Engineer: The target is a bacterial fatty-acid synthase, possibly one domain of it: MDKTNQYRQIVKQVITQYSHLKPSHGNIRLDTIFDEAQDRYGLMQVGWDRGKRVRGNLIYITLSGEKVIVEYDGMDSGITQDLIDNGIPEADIILAFVPQQDSQLSA

The starting binder is a nanobody: QLQLVESGGGLVQAGGSMRLSCAASRNDDLAFMGWHRQAPGKQRELVAKILDDRKIYADSVKGRFTISRDNTKNTVYLQMNSLKVEDTAVYYCAAFSLDDFRRYWGQGTQVTVSS

Predicted structure:
Amino acid sequence: MDKTNQYRQIVKQVITQYSHLKPSHGNIRLDTIFDEAQDRYGLMQVGWDRGKRVRGNLIYITLSGEKVIVEYDGMDSGITQDLIDNGIPEADIILAFVPQQDSQLSA
Amino acid sequence: QLQLVESGGGLVQAGGSMRLSCAASRNDDLAFMGWHRQAPGKQRELVAKILDDRKIYADSVKGRFTISRDNTKNTVYLQMNSLKVEDTAVYYCAAFSLDDFRRYWGQGTQVTVSS
Repeated sequence: MDKTNQYRQIVKQVITQYSHLKPSHGNIRLDTIFDEAQDRYGLMQVGWDRGKRVRGNLIYITLSGEKVIVEYDGMDSGITQDLIDNGIPEADIILAFVPQQDSQLSA
Repeated sequence: QLQLVESGGGLVQAGGSMRLSCAASRNDDLAFMGWHRQAPGKQRELVAKILDDRKIYADSVKGRFTISRDNTKNTVYLQMNSLKVEDTAVYYCAAFSLDDFRRYWGQGTQVTVSS
């Protein structure tokens, strides 16, 4: 099994772990979107919060070559460490939202 | 408006130990709680988090720091052993609420490790 296929399984496993978070009110669900053909992996929130529509991306990760690209970590959960702990070397992880001059964007 | 309140920081000698606590002001369902730190002139970095029963640590603190959580009190703890001068930072408690799907940060507590 090649390295990229191992990375796919790790990325899906990590995102699935976050998809098990349970909304307190049952009005928001977390949908995984796994496109192995294009190597695009996401977690979406969908539902209603206090009468307002909620629909948005929580996690977005892509693979390109033998690299894992963290496009978005909207919970600031430190998802890179989850990936490392499951077997993806830090050298193979790219934070797409970090410019060359700044390693972190903060709100 | 959820507030996270840290306690337990202060001055400690290298090689020593310190325990941080963080309590939430509401009884929200928190997806995870954790600790980040920011040293002067550096970016804020993850130290440890607990997601359900899974504990995740930055490589720089593995084996020295232990995170634990009391879900009945929405309180998270960080036991810091074998402290080094490079652990000197402001430590921030963080949580993600499943009640409003927002991330919250504490005000921070200073930890200073002297040689």

How does it sit?

Analyst: All structures and binding effects here come from prediction, not laboratory tests. Numbering is sequential along each chain, with no antibody scheme. The binder's CDR1 and CDR3 loops cover target loops around Leu21 to Ser24 and Met75 to Ser77. CDR2 and nearby framework meet target helices at Gln17, Tyr18, Gln81, Asp82 and Asp85. Each step is compared with the reference, the best design so far.

Engineer: Binder Leu98 rests against target Lys22. Does Leu98 to Asp help or harm binding?

Analyst: It harms predicted binding greatly, leaving no reliable pose. A short, charged group probably cannot replace leucine against lysine's hydrocarbon stem.

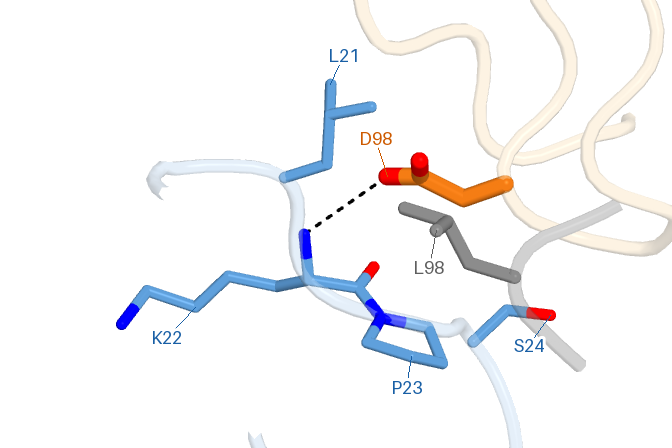
Binder Leu98 to Asp, with the old side chain gray, the new one orange and target Leu21 through Ser24 blue. In every panel, a dashed line is a polar contact in that particular model; the text counts only contacts that most of the models share.

Engineer: How would you describe the impact of Leu98 to Glu, beside the same lysine?

Analyst: Strongly negative, the prediction says, again without a dependable pose. Extra reach apparently does not make an acid suit this spot.

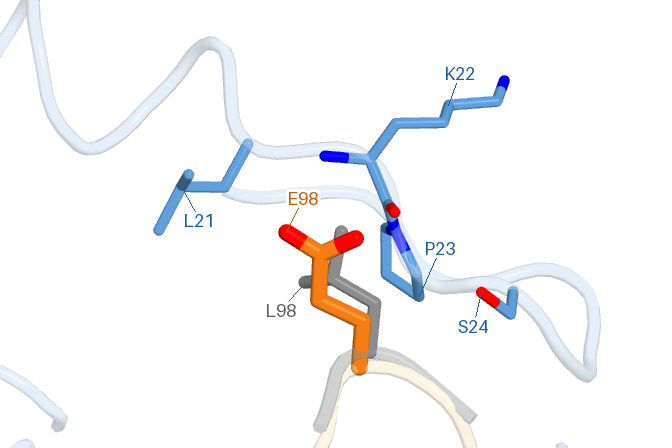
Binder Leu98 to Glu, with target Leu21 through Ser24.

Engineer: Binder Asp29 hydrogen-bonds to target Ser24. What affinity change is expected for Asp29 to Leu?

Analyst: A large predicted decrease, with the binder's placement uncertain. Leucine's side chain cannot make that bond, which may be why.

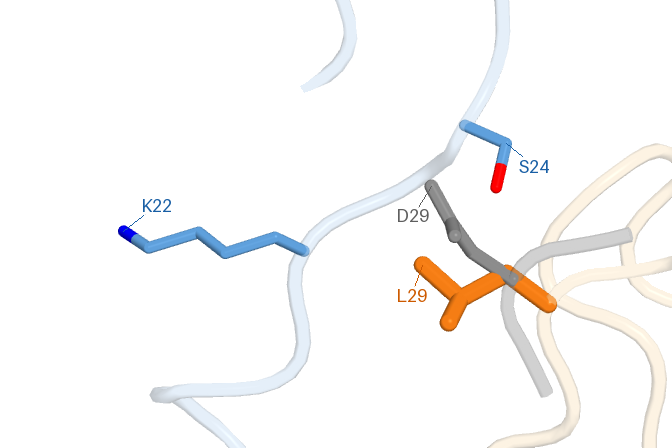
Binder Asp29 to Leu, with target Lys22 and Ser24.

Engineer: Binder Ala31 touches target Leu21. Does Ala31 to Trp help or harm?

Analyst: It harms modelled binding severely, and no trustworthy pose emerges. A space that suits a methyl group may be too tight for tryptophan.

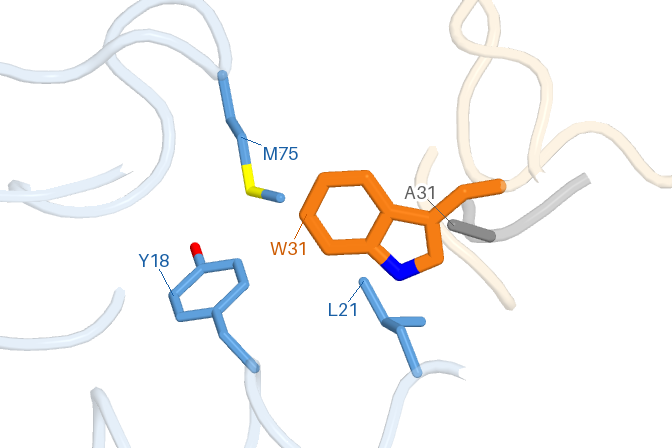
Binder Ala31 to Trp, with target Tyr18, Leu21 and Met75.

Engineer: Binder Arg54 hydrogen-bonds to target Gln17 and forms a salt bridge with target Asp82. What is the impact of Arg54 to Ile?

Analyst: Very negative as computed, with no settled placement. These polar partners probably suit a flexible polar side chain better than a hydrophobic one.

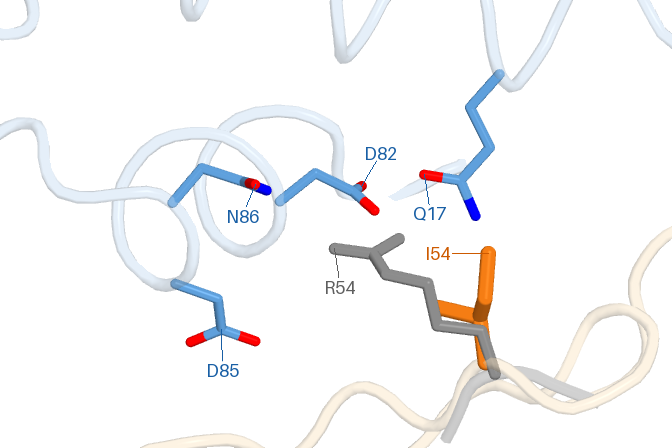
Binder Arg54 to Ile, laid onto the reference pose, with target Gln17, Asp82 and Asp85.

Engineer: Binder Phe96 lies against target Met75. What happens to affinity with Phe96 to Tyr?

Analyst: A steep drop is expected, and the pose is unreliable. The added hydroxyl may be crowded or lack a polar partner.

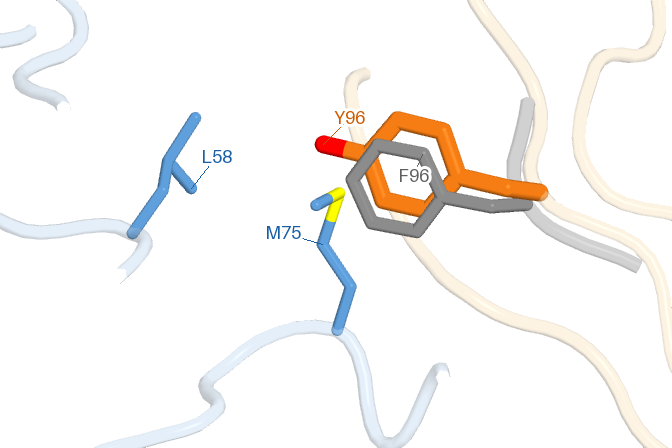
Binder Phe96 to Tyr, laid onto the reference pose, with target Leu58 and Met75.

Engineer: At that same methionine contact, does Phe96 to His help or harm?

Analyst: It harms predicted binding badly, giving no convincing pose. Histidine's ring is perhaps too small and polar.

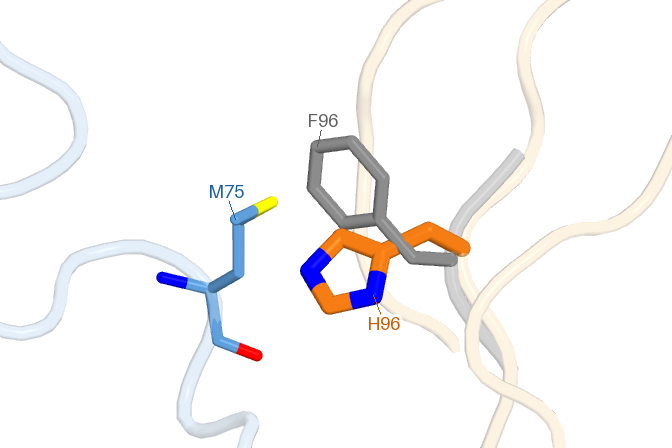
Binder Phe96 to His, laid onto the reference pose, with target Met75.

Engineer: And the impact of Phe96 to Ser there?

Analyst: Strongly negative in the model, with placement again unresolved. Serine presumably offers the methionine too little nonpolar surface.

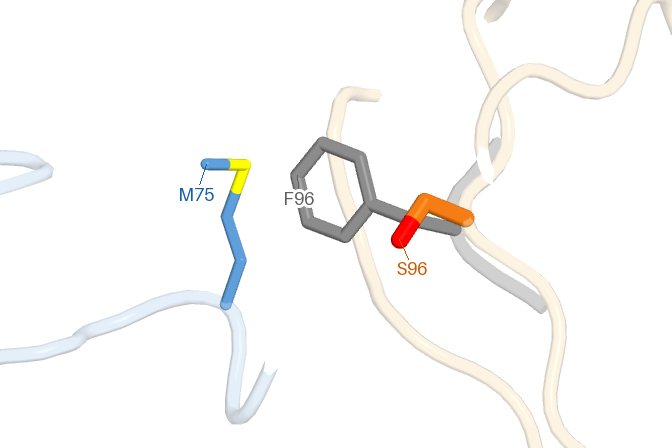
Binder Phe96 to Ser, laid onto the reference pose, with target Met75.

Engineer: Binder Phe101 contacts target Pro23, Leu30 and Gln45. What affinity change is expected for Phe101 to Met?

Analyst: A large predicted increase, so this replaces the start as the reference. Met101 keeps target Pro23 and Gln45 but leaves Leu30. Binder Gln43 now touches target Val98 and binder Trp105 hydrogen-bonds to target Asp76, while binder Arg54 loses its salt bridge. Flexible methionine may let the whole binder settle better.

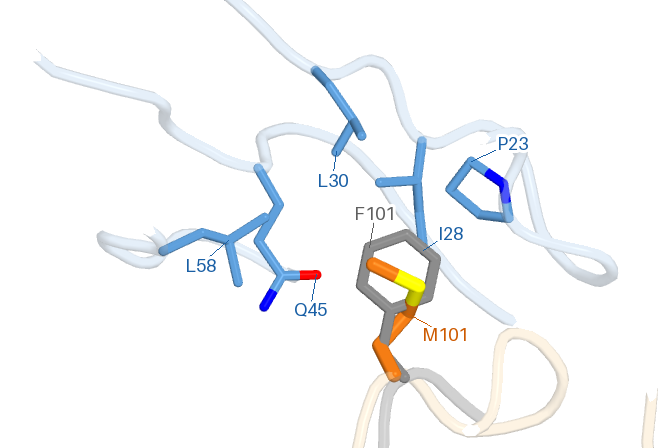
Binder Phe101 to Met, with target Pro23, Leu30 and Gln45.

Engineer: In that reference, binder Phe96 still meets target Met75. Does Phe96 to Leu help or harm?

Analyst: It harms computed binding. The pose changes, and leucine meets target Tyr18 and Leu21 instead. Being hydrophobic seems insufficient without the ring's shape.

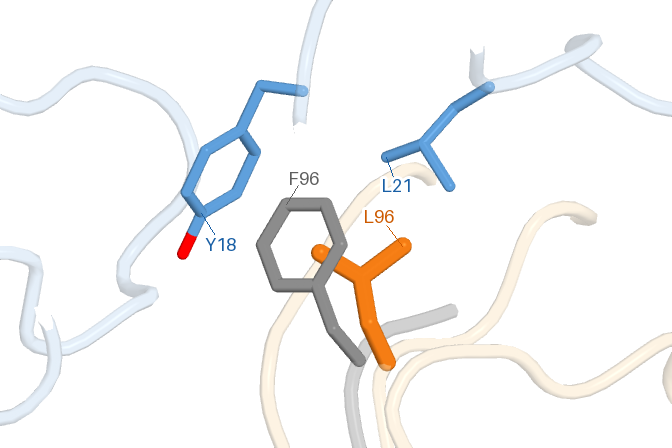
Binder Phe96 to Leu, with the old binder laid onto the new pose beside target Tyr18 and Leu21.

Engineer: Binder Phe32 covers target Met75 and Ser77. How would you describe the impact of Phe32 to Ser?

Analyst: Heavily negative by prediction, with no credible pose. Removing the ring probably leaves that target loop poorly covered.

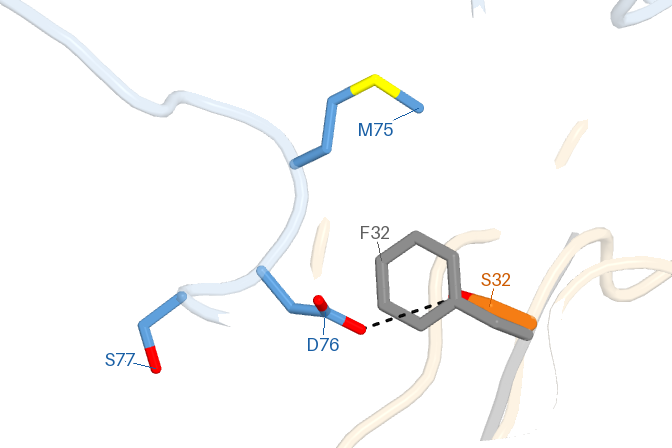
Binder Phe32 to Ser, with target Met75, Asp76 and Ser77.

Engineer: What about affinity for Phe32 to Trp, against the same loop?

Analyst: A decrease is expected. Tryptophan touches target Asp76 and Ser77 but loses Met75, suggesting that the larger ring fits less well.

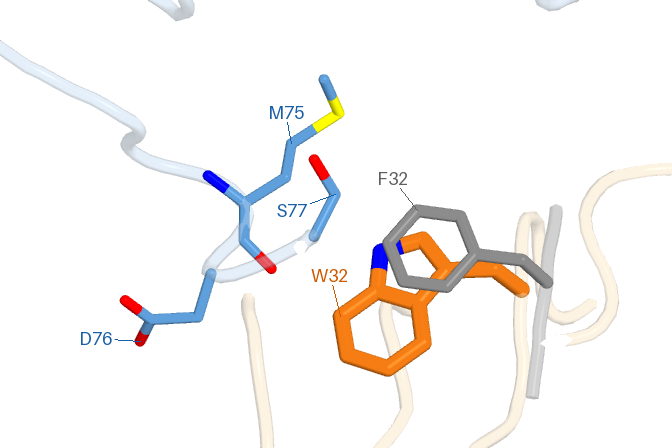
Binder Phe32 to Trp, with target Met75, Asp76 and Ser77.

Engineer: Binder Ile56 leans on target Gln81. Tell me plainly whether Ile56 to Thr helps or harms.

Analyst: It helps predicted binding and joins Met101 in the reference. Threonine touches the same glutamine, so the contacts don't explain the gain. A smaller, polar side chain may suit this polar helix face.

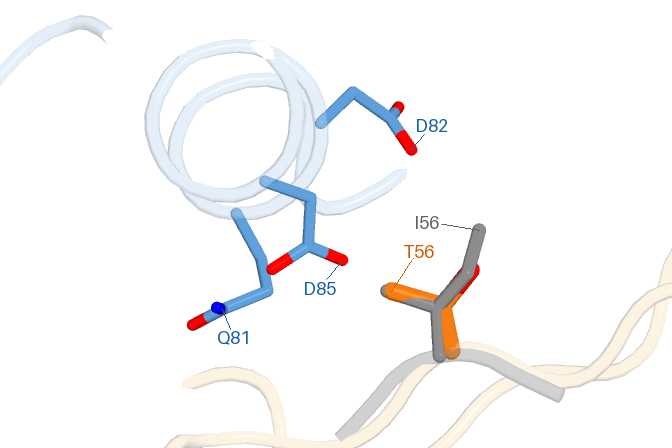
Binder Ile56 to Thr, with target Gln81, Asp82 and Asp85.

Engineer: Binder Leu98 now contacts target Lys22 and Pro23, with a backbone-to-backbone hydrogen bond to Ser24. What is the impact of Leu98 to Val?

Analyst: Sharply negative, as modelled. Valine keeps target Lys22 and the backbone bond but loses Pro23, and binder Asp29 loses its bond to target Ser24. Together with the acidic mutations, this suggests the position needs both length and nonpolar character.

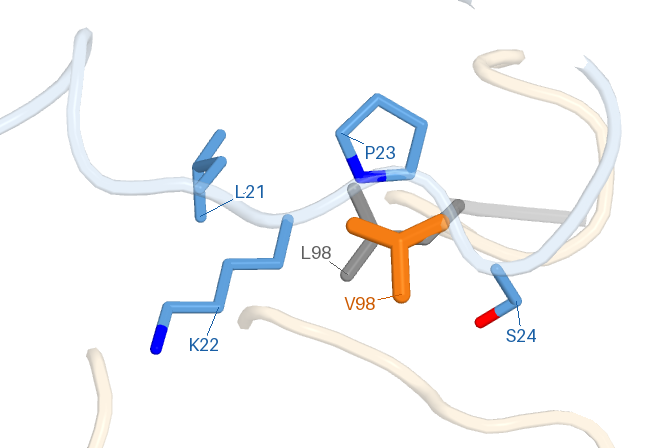
Binder Leu98 to Val, with target Leu21 through Ser24.

Engineer: Binder Arg54 only grazes target Gln17 in this reference. What affinity change is expected for Arg54 to Trp?

Analyst: A predicted decrease. Tryptophan lies against target Gln17, Tyr18 and Asp82, and binder Thr56 gains a hydrogen bond to that aspartate. But binder Phe32 trades target Met75 and Ser77 for Tyr18, and binder Ala31 leaves target Leu21. The new packing seems to displace more useful contacts.

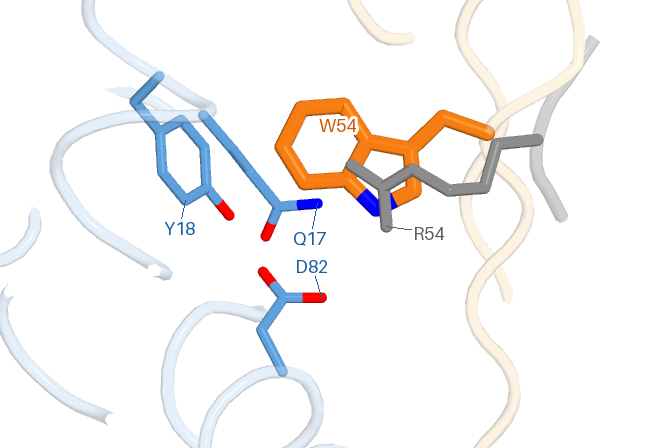
Binder Arg54 to Trp, with target Gln17, Tyr18 and Asp82.

Engineer: Binder Asp29 still bonds to target Ser24. Does Asp29 to Pro help or harm?

Analyst: It harms computed binding greatly. Proline hardly reaches the serine, and binder His36 and Trp105 lose hydrogen bonds to target Asp76. As with leucine here, the missing polar side chain is a likely cause.

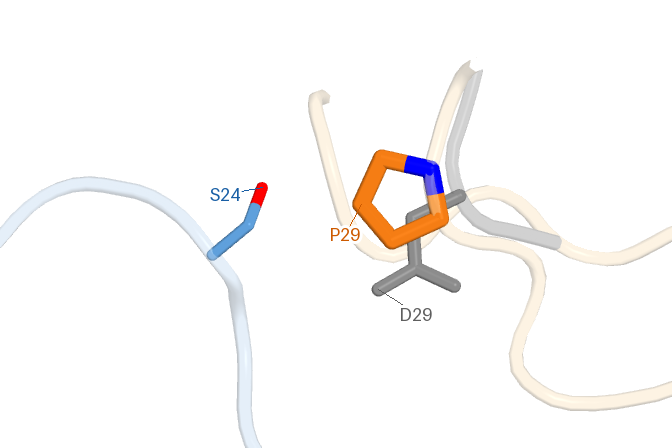
Binder Asp29 to Pro, with target Ser24.

Engineer: With Thr56 now in the binder, what is the impact of Phe96 to Leu at the target Met75 contact?

Analyst: Strongly negative in this prediction. Leucine keeps the methionine, binder Phe32 and Leu98 gain target Leu21, and binder Arg54 settles against target Gln17. However, binder Ala31 loses target Leu21, binder Leu46 loses target Gly78, and binder His36 loses its bond to target Asp76's backbone. The ring may help seat the surrounding interface.

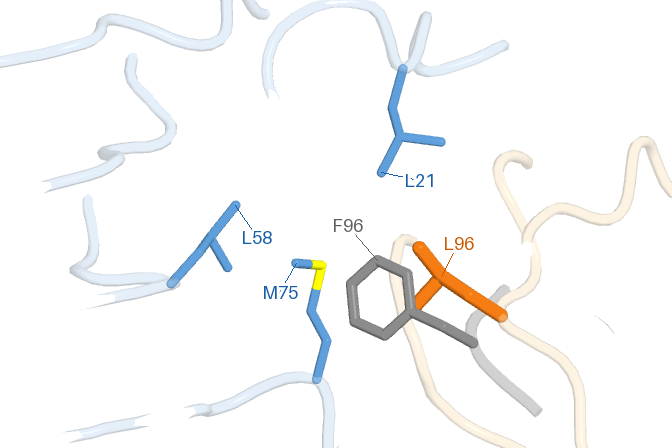
Binder Phe96 to Leu, with target Leu21, Leu58 and Met75.

Engineer: Binder Arg103 hydrogen-bonds to target Gly74's backbone, touches target Met75 and Asp76, and forms a salt bridge with the latter. What affinity change is expected for Arg103 to Ser?

Analyst: A predicted increase, and the mutation is kept. Serine touches and hydrogen-bonds to target Asp76. Binder Asp99 switches its hydrogen bond from target Ser24 to His25, and binder His36 loses its bond to target Asp76's backbone. A compact polar group may fit this loop well enough to outweigh the lost salt bridge.

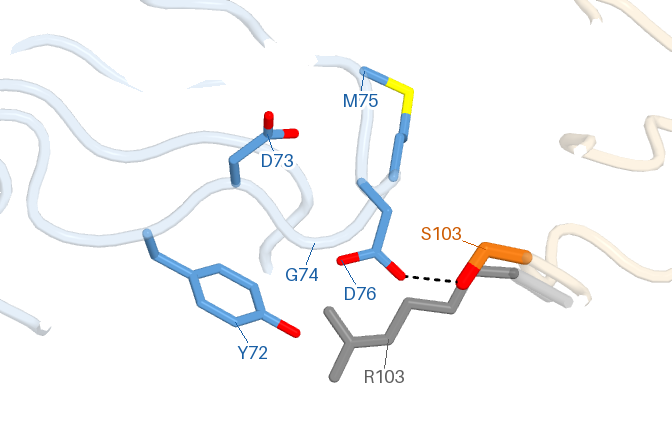
Binder Arg103 to Ser, with target Gly74, Met75 and Asp76.

Engineer: Which design is best overall?

Analyst: The one carrying Phe101 to Met, Ile56 to Thr and Arg103 to Ser. It is predicted to bind far better than the start, with a confidently modelled interface: QLQLVESGGGLVQAGGSMRLSCAASRNDDLAFMGWHRQAPGKQRELVAKILDDRKTYADSVKGRFTISRDNTKNTVYLQMNSLKVEDTAVYYCAAFSLDDMRSYWGQGTQVTVSS

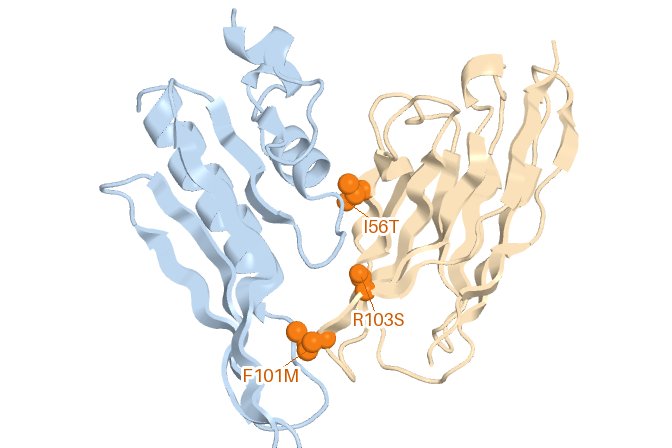
The final complex, with the target pale blue, the binder pale orange and side chains that differ from the start as orange spheres.

Engineer: What does this target want from a binder?

Analyst: The predictions favor closely sized nonpolar side chains on its loops: binder Phe32 and Phe96 on target Met75, small Ala31 on target Leu21, Leu98 along target Lys22 and Pro23, and flexible Met101 on that same proline.

Around these they favor polar binder residues: Asp29 at target Ser24, Arg54 near target Gln17, Thr56 at target Gln81 and Ser103 at target Asp76. Binder Lys49 and Lys62 form salt bridges with target Asp82 and Asp85 respectively, though no step tests them.

In the binder, they argue against replacing either phenylalanine, shortening Leu98 or making it acidic, putting tryptophan at position 31, and placing hydrophobic residues at 29 or 54. A nearby opposite charge or an added contact is not enough: the predictions favor side chains that fit while leaving the main nonpolar contacts in place.